The site on this target, a bacterial luciferase domain-containing protein, poses a mixed chemical problem. It consists mostly of loops, where methionine, valine and isoleucine side chains lie among polar backbone groups and a few charges. A partner, here a 63-residue minibinder, has to cover greasy surface while making up for the water it strips from polar atoms.

Target sequence: MSNADPVAMPHRPGPRPSTTSTNPHTQLDQQPDDDQPRQYLIGQLIDLPGVVWASSMISVPGARALTLPRGRAQGPPDSFMVDTEFAHLHPAPDHSLHLVLPPTAAKAAIEAGWAEQHPVARLGIIAPGAVMVYAPRDAYEADIAAGLVMASYAYATGAEPPLRSEPGTTPGPEGTA

Starting binder sequence: QSLLTKKEHKEKKAALKEYQENGPKVFKKRFDGFVKYLKDNGLYDPGYTEDDLIDLLTEFLKQ

Folding the sequences together gives this model.
């Protein structure tokens, strides 16, 4: 299963998709013509250990959520959108995803054109690392999206700790979160 | 346009209420962020109860 390193991500081809500026946060163009890229993406994710697929607690009807049992949800509370839901996939025709990334990974994905910050995240209403990942248009883009979901999963399980403080600040003692 | 059915709204509201009452401090802080959003946009009524605010949040969060 291949993953893109968020710091070294290749750029998304073409212009950014159009999206809404608030909830429901929806991708409005550049979707694939059929469900094949989404089905391929799900296939890359189905074997993630401990993931419980469910209806999304906070998304539109038909959205499929990736959640964790309590014992696996060892990431910081800000690695989840709500409860143990760390990602969800929107149904047709949207096909985009929402997921939560560590701040550095979110910035890298956004700069490479694969994601944008969820408009409600800057308001403090949902996790600050919440992003939309644009609908994959083919298997290549689905591999990129899968890598971002895996990074979100690592964050949610506590396998990928947050990066250290910004330059020019003295790091505090590492605390258990 | 993609409105929740009455059943969906009730179920999501119940889950959010449970999480507001018994969830981590970060969720309570996010709830305060929602109240600030309402105030900043002229949508806040001082008469809203916490239950009213959870109703509004349930519809707001369909993402």
């Amino acid at each position: 299963m291949s993953n893109a390193d968020p710091v070294a991500m290749p750029h998304r081809p073409g212009p950014r998709p159009s999206t809404t500026s608030t909830n429901p946060h929806t991708q409005l163009d550049q979707q694939p013509d059929d469900d094949q890229p989404r089905q391929y993406l799900i296939g890359q994710l189905i074997d993630l250990p401990g993931v419980v697929w469910a209806s999304s607690m906070i998304s539109v009807p038909g959205a499929r959520a990736l959640t964790l049992p309590r014992g696996r949800a060892q990431g910081p509370p800000d690695s989840f959108m709500v409860d143990t839901e760390f990602a969800h996939l929107h149904p047709a025709p949207d096909h985009s995803l929402h997921l939560v990334l560590p701040p550095t990974a979110a910035k890298a994905a956004i700069e490479a054109g694969w994601a944008e910050q969820h408009p409600v995240a800057r308001l403090g209403i949902i996790a600050p690392g919440a992003v939309m990942v644009y609908a994959p248009r083919d298997a290549y883009e689905a591999d990129i999206a899968a890598g971002l979901v895996m990074a979100s999963y690592a964050y949610a399980t506590g396998a990928e700790p947050p990066l250290r403080s910004e330059p020019g600040t003295t790091p505090g003692p590492e605390g258990t979160a | 346009q993609s409105l929740l059915t009455k059943k969906e709204h009730k179920e999501k509201k119940a889950a959010l209420k449970e999480y507001q009452e018994n969830g981590p401090k970060v969720f309570k802080k996010r709830f305060d962020g929602f109240v600030k959003y309402l105030k900043d946009n002229g949508l806040y009524d001082p008469g809203y109860t916490e239950d009213d605010l959870i109703d509004l949040l349930t519809e707001f969060l369909k993402q």

All structures, and all gains or losses in binding, are computed rather than measured. Each mutant is built from the current lead and compared with it. The first lead is the starting binder, which cannot be placed on the target with confidence.

## Mutant 1: Lys12Arg and Gln63Val

Swapping in Lys12Arg and Gln63Val is predicted to make a much stronger binder. A defined complex now emerges. Arg12, in helix 1, lies against target Met57 and hydrogen-bonds to the backbone of target Ser56, Met57 and Ser59. Its guanidinium group can serve several carbonyls at once, which suits a loop.

At the binder's C terminus, Val63 rests against target Ile58 and His118, while its backbone bonds to the target's Ile58 backbone and to its Ser59, His90 and His98. The two replacements cannot be credited separately, and both carry forward.

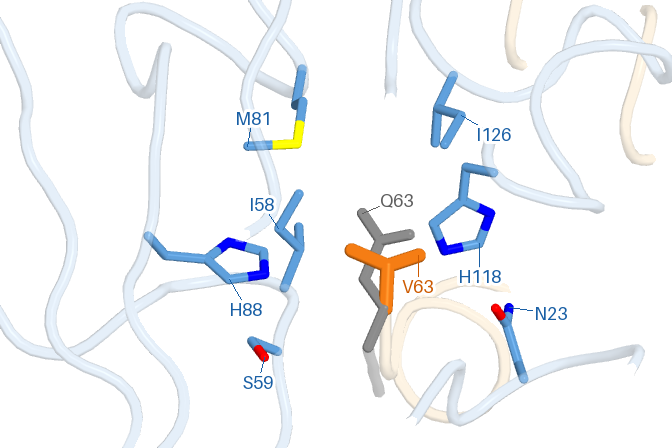
Gln63Val near target Ile58, Ser59 and His118, with the old side chain gray, the new one orange and target residues blue. Only one of the repeated predictions is pictured each time, with dashes for its possible hydrogen bonds; the discussion ignores those that don't recur across predictions.

## Mutant 2: Leu16Arg

Set against the current lead, the Leu16Arg mutant has far inferior predicted binding. Leu16, in helix 1, only grazes target Met57 and Val82, yet with arginine there the binder has no reliable placement. A charge may be unwelcome beside these nonpolar residues, or leucine may support the binder's own fold. Leu16 stays.

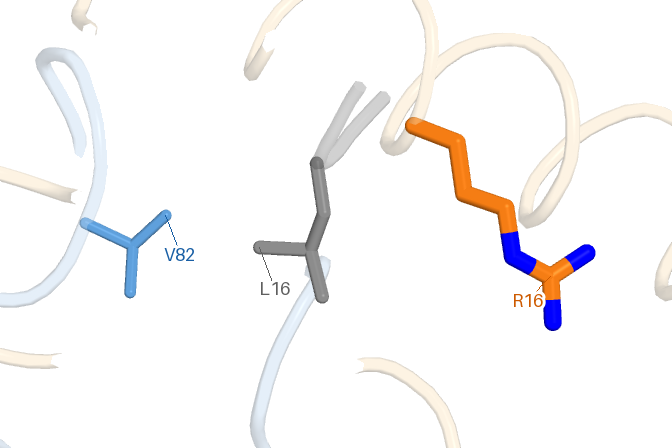
Leu16Arg laid onto the earlier design's pose, beside target Val82.

## Mutant 3: Leu3Trp and Arg12His

When it comes to Leu3Trp with Arg12His, modelled binding gets much worse. In the N-terminal loop, Trp3 leans on target Pro24, which leucine only brushes. His12 still touches target Met57 and bonds to its backbone, but the bonds to target Ser56 and Ser59 disappear. Histidine probably lacks the reach to span this loop, though tryptophan may share the blame. Neither is kept.

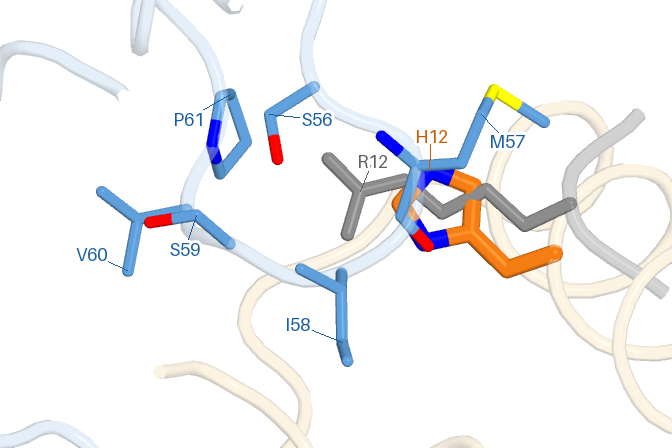
Arg12His beside the target loop from Ser56 to Pro61.

## Mutant 4: Arg12Met and Ala15Trp

Modelled here is Arg12Met with Ala15Trp, a pair that appears to impair binding severely. In the current lead, both helix 1 positions touch target Met57, whereas the mutant has no dependable bound arrangement. Methionine cannot donate arginine's hydrogen bonds, and tryptophan may overfill the space that alanine occupies. Either could explain the loss, and both are dropped.

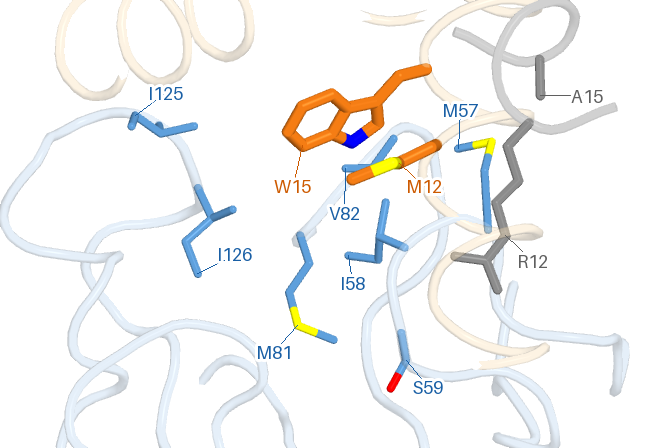
Arg12Met and Ala15Trp laid onto the earlier design's pose, with target Met57, Ser59 and Val82.

## Mutant 5: Phe60His

The predicted effect of Phe60His on binding is strongly unfavorable. Phe60, in helix 3, sits against target Val120 and Ile125. Histidine preserves the backbone bond to target Asn23 but loses both nonpolar contacts, and binder Phe34 also leaves target Ile125. A new bond from binder Tyr19 to the backbone of target Asp83 does not compensate. This patch seems to prefer the larger, greasier ring, which stays.

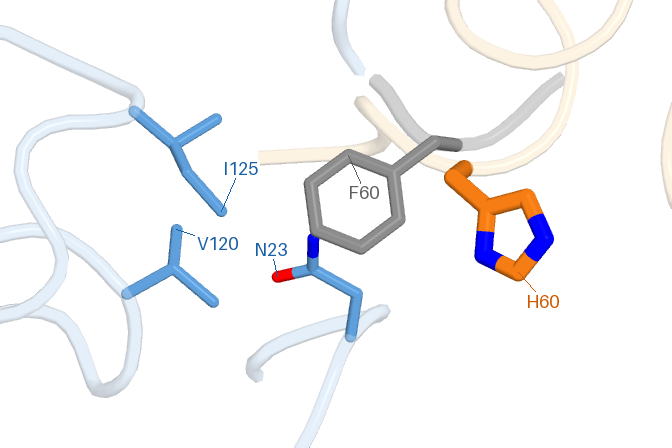
Phe60His with target Asn23, Val120 and Ile125.

## Mutant 6: Gly33Ala

Introducing Gly33Ala is expected to make the binder stronger. Gly33, in helix 2, only skims target Leu123, Gly124 and Ile125, while alanine settles against the last two. The added methyl group plausibly fills a small gap, and alanine also favors a helix more than glycine does. This mutant becomes the current lead.

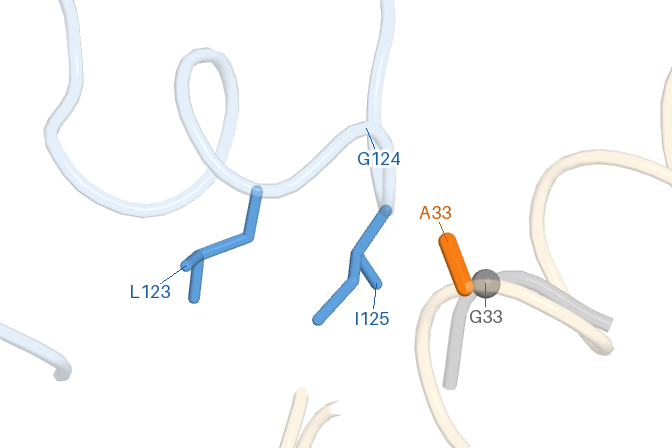
Gly33Ala with target Leu123, Gly124 and Ile125.

## Mutant 7: Glu8Lys

Compared with the current lead, Glu8Lys gives inferior computed binding. This helix 1 position trades a glancing contact with target Pro61 for an equally faint one with target Ser55. The charge reverses, but these contacts do not explain the loss. Glu8 is retained.

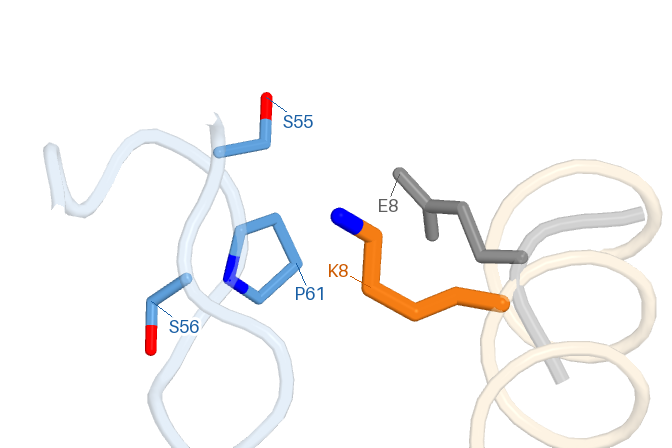
Glu8Lys near target Ser55, Ser56 and Pro61.

## Mutant 8: Leu61Arg

With Leu61Arg, predicted binding gets much worse. Leu61, in the binder's C-terminal tail, makes a hydrophobic contact with target Ile58, and the arginine mutant can no longer be positioned with any certainty. The likely cost is that of pulling a charge out of water and against a greasy surface. The lead is unchanged.

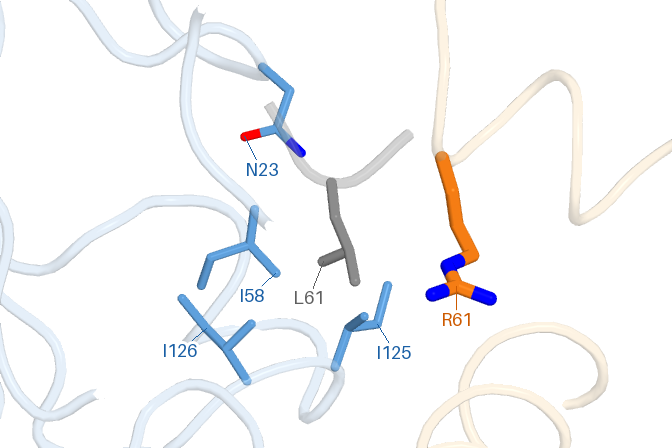
Leu61Arg laid onto the earlier design's pose, among target Ile58, Ile125 and Ile126.

## Mutant 9: Phe60Asn and Lys62Ser

In the model, Phe60Asn with Lys62Ser appears to impair binding. Asn60, like histidine before it, keeps the backbone bond to target Asn23 but lets go of target Val120 and Ile125. In the tail, Ser62 touches target Ile126 and lacks Lys62's backbone bond to target Ile58. The result fits a need for hydrophobic bulk at position 60, although either replacement could contribute. Neither is adopted.

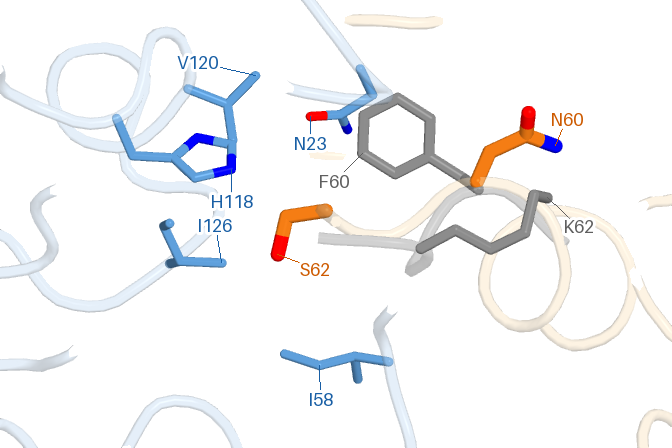
Phe60Asn and Lys62Ser, with the old binder laid onto the new pose, near target Asn23, Ile58, Val120 and Ile126.

## Mutant 10: Leu4Ala and Lys62Tyr

For Leu4Ala with Lys62Tyr, the computed effect on binding is unfavorable. Shortening Leu4, in the N-terminal loop, removes its contact with target Pro61. Tyr62 gives up the backbone bond to target Ile58 and merely brushes the surrounding loops, while binder Ala15 loses target Met57. The ring seems to find no snug seat to offset these losses, and both replacements are discarded.

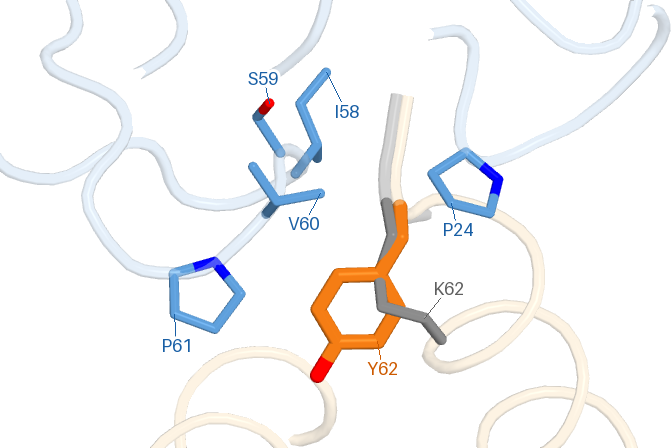
Lys62Tyr near target Pro24 and the target loop from Ile58 to Pro61.

## Mutant 11: Glu11Val and Pro24Ala

Swapping in Glu11Val and Pro24Ala is predicted to leave the binder about equally good. Val11, in helix 1, reaches target Met57, whereas glutamate has no lasting contact. In helix 2, Ala24 loses proline's contacts with target Pro77 and Asp83, and nearby binder Asn22 meets target Arg70. Gains and losses may cancel, and the current lead stands.

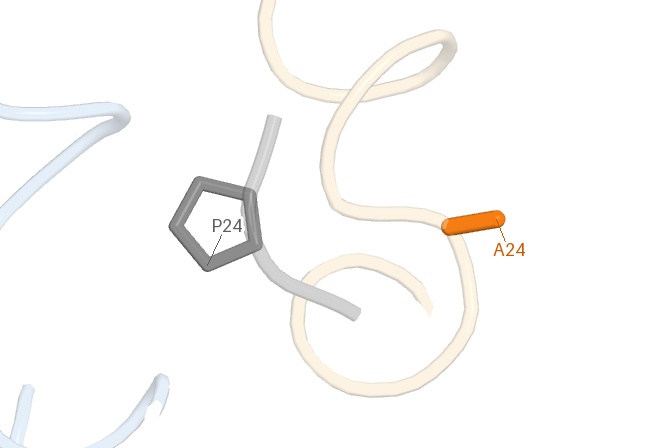
Pro24Ala, with the old binder laid onto the new pose and no target residue close enough to draw.

## Mutant 12: Ala33Asn

Set beside the current lead, Ala33Asn is practically indistinguishable in predicted binding. Asparagine keeps the contact with target Gly124 and adds a hydrogen bond to its backbone, but loses target Ile125. Elsewhere, binder Phe27 gains target Val82, binder Ala15 loses target Met57, and the tail's bonds shift. A polar bond seems roughly to repay the lost nonpolar contact. Ala33 stays.

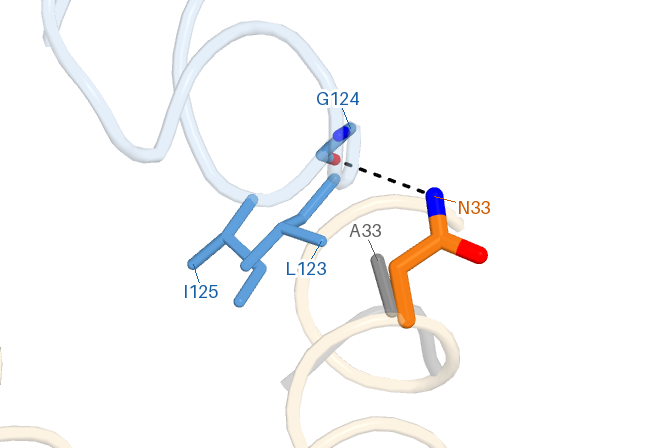
Ala33Asn with target Leu123, Gly124 and Ile125.

## Mutant 13: Lys62Ile and Val63Gln

As for Lys62Ile with Val63Gln, modelled binding stays about where it was. Position 62 exchanges its backbone bond to target Ile58 for contact with target Val60. Gln63, the starting residue, touches target Ile58 and His118 as valine does and keeps most of the backbone bonds. This hints that the terminus works largely through its backbone, and that Arg12 may matter more in the first mutant. Neither replacement is carried forward.

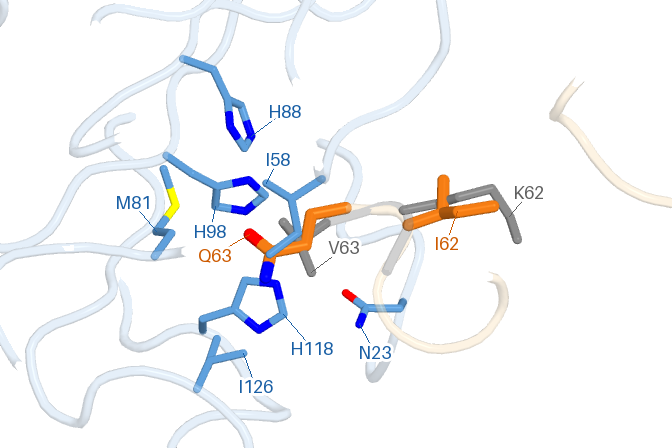
Lys62Ile and Val63Gln with target Ile58, His88 and His118.

## Mutant 14: Val63Lys

The replacement modelled here is Val63Lys, and it appears to impair binding greatly. Lysine still touches target Ile58 and His118 and gains a backbone bond to target Val60. However, the bonds to target His88 and His90 vanish, as does binder Ala15's contact with target Met57. Since neutral glutamine seems tolerated, a positive charge may be what unsettles the terminus among these histidines. Val63 remains.

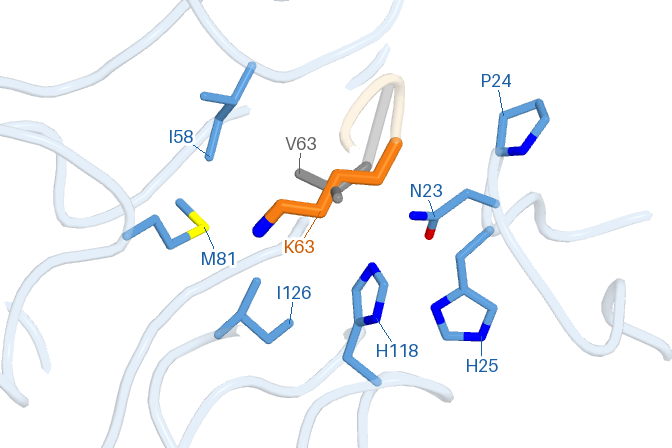
Val63Lys near target Asn23, His25, Ile58 and His118.

## Mutant 15: Gly23Asp and Lys62Val

The predicted effect of Gly23Asp with Lys62Val is favorable. Gly23, in the loop between helices 1 and 2, hardly reaches the target. Aspartate forms a salt bridge with target Arg70, though it also approaches the like charge of target Asp83. Val62 trades the backbone bond to target Ile58 for nonpolar contact with target Val60. Binder Leu3, Asn22 and Val63 gain contacts too, although Val63 loses its bond to target Ser59.

The salt bridge is an attractive explanation, but no mutant isolates it. Both replacements enter the current lead.

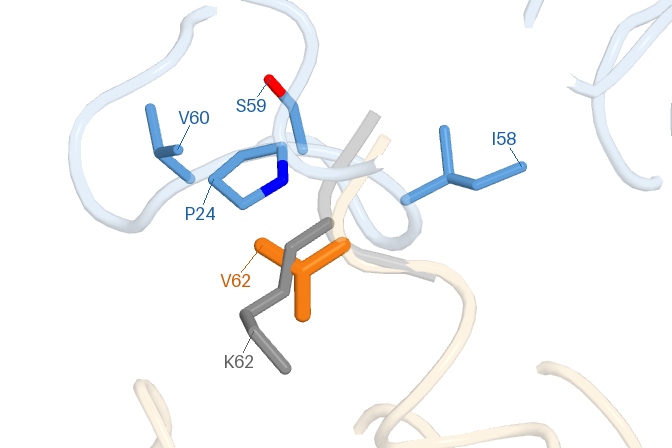
Lys62Val with target Pro24, Ile58, Ser59 and Val60.

## Mutant 16: Arg12Trp

Putting in Arg12Trp is expected to leave the binder weaker. Tryptophan covers target Met57 and Pro61 and bonds to the backbone of target Met57 and Ser59, but arginine's bond to target Ser56 is gone. Binder Val63 also loses bonds to target His25 and His118. An indole, with its lone donor, probably matches this loop less well than guanidinium does. Arg12 is kept.

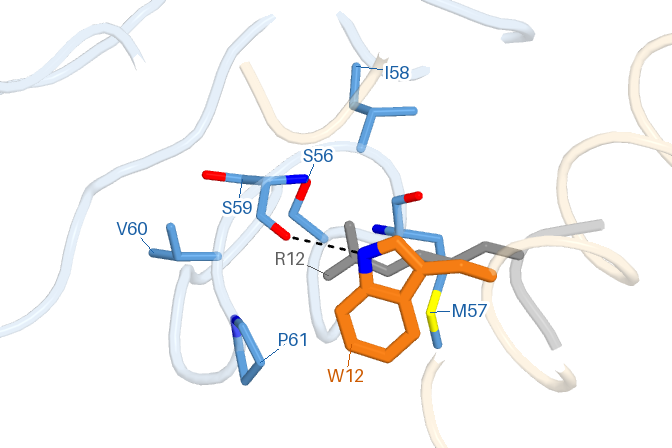
Arg12Trp against the target loop from Ser56 to Pro61.

## Mutant 17: Tyr19Lys and Arg30Tyr

Against the current lead, Tyr19Lys with Arg30Tyr shows much the same computed binding. In helix 1, Lys19 loses tyrosine's contacts with target Val82 and Asp83 and only grazes target Pro77. In helix 2, Arg30 forms a salt bridge with target Asp78 and bonds to the backbone of target Phe80 and Met81. Tyr30 instead hydrogen-bonds to the target's Asp78 and Ala127 backbone, while still lying along target Ile125 to Ala127. That preserved coverage may cushion the losses. The lead does not change.

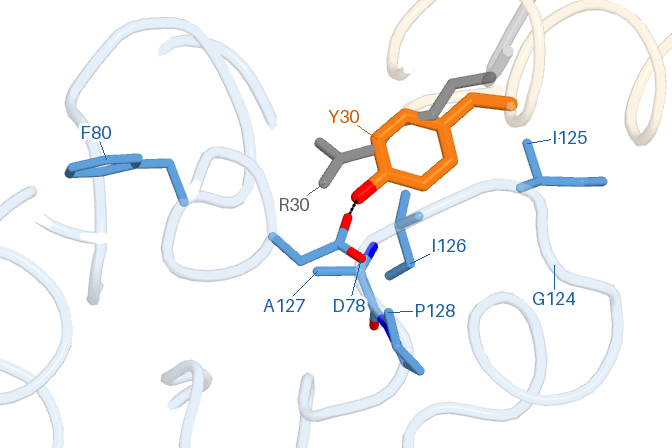
Arg30Tyr with target Asp78, Phe80, Ile125, Ile126 and Ala127.

## Mutant 18: Phe34Val and Leu61Tyr

With Phe34Val and Leu61Tyr, predicted binding gets much worse. Val34, in helix 2, still touches target Ile125. Tyr61 keeps target Ile58, adds target Ile125 and Ile126, and bonds to that Ile125's backbone, but binder Phe60 loses target Val120. Tyrosine may displace its neighbor, or valine may weaken helix 2, so added contacts need not mean a better fit. Neither is retained.

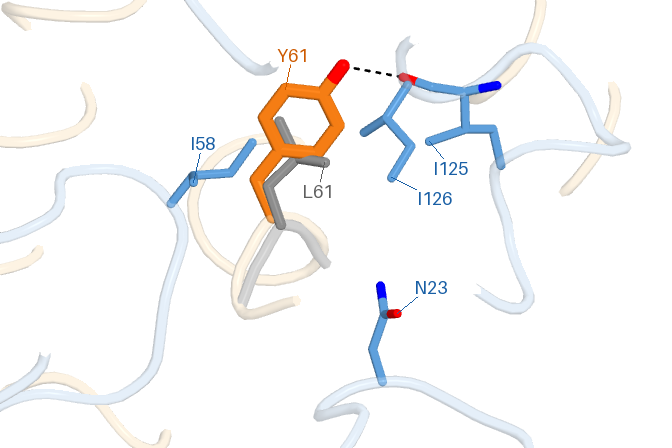
Leu61Tyr among target Asn23, Ile58, Ile125 and Ile126.

## What the target wants

The best design in the series carries Lys12Arg, Gly23Asp, Gly33Ala, Lys62Val and Gln63Val. It has a confidently modelled interface and is predicted to bind far better than the start.

Final binder sequence: QSLLTKKEHKERKAALKEYQENDPKVFKKRFDAFVKYLKDNGLYDPGYTEDDLIDLLTEFLVV

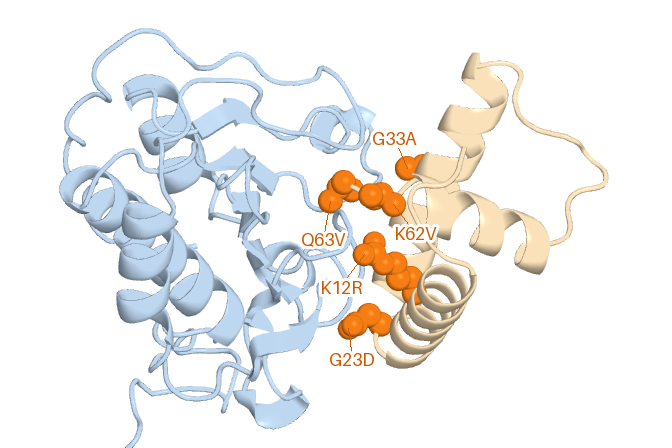
The whole final complex, with the target pale blue, the binder pale orange and side chains that differ from the start as orange spheres.

The predictions favor arginine at binder position 12, bonding to the target backbone around Met57, with small Ala15 and nonpolar Leu16 nearby. They also favor hydrophobic side chains at positions 60 and 61: phenylalanine against target Val120 and Ile125, and leucine against target Ile58. The tail does best ending in an uncharged side chain, with its backbone free to make hydrogen bonds.

Along helix 2, Ala33, Phe34 and Tyr37 cover target Ile125, and position 33 accepts alanine or asparagine in preference to glycine. Position 30 appears to suit a large side chain that can bond to target Asp78. Binder Asp23, facing target Arg70, and Val62, touching target Val60, are favored as a pair.

The predictions argue against positive side chains at binder positions 8, 16, 61 and 63, polar ones at 60, and giving up Arg12. Added aromatic bulk at 3, 15, 61 or 62 also calls for caution, although each is seen only alongside another replacement.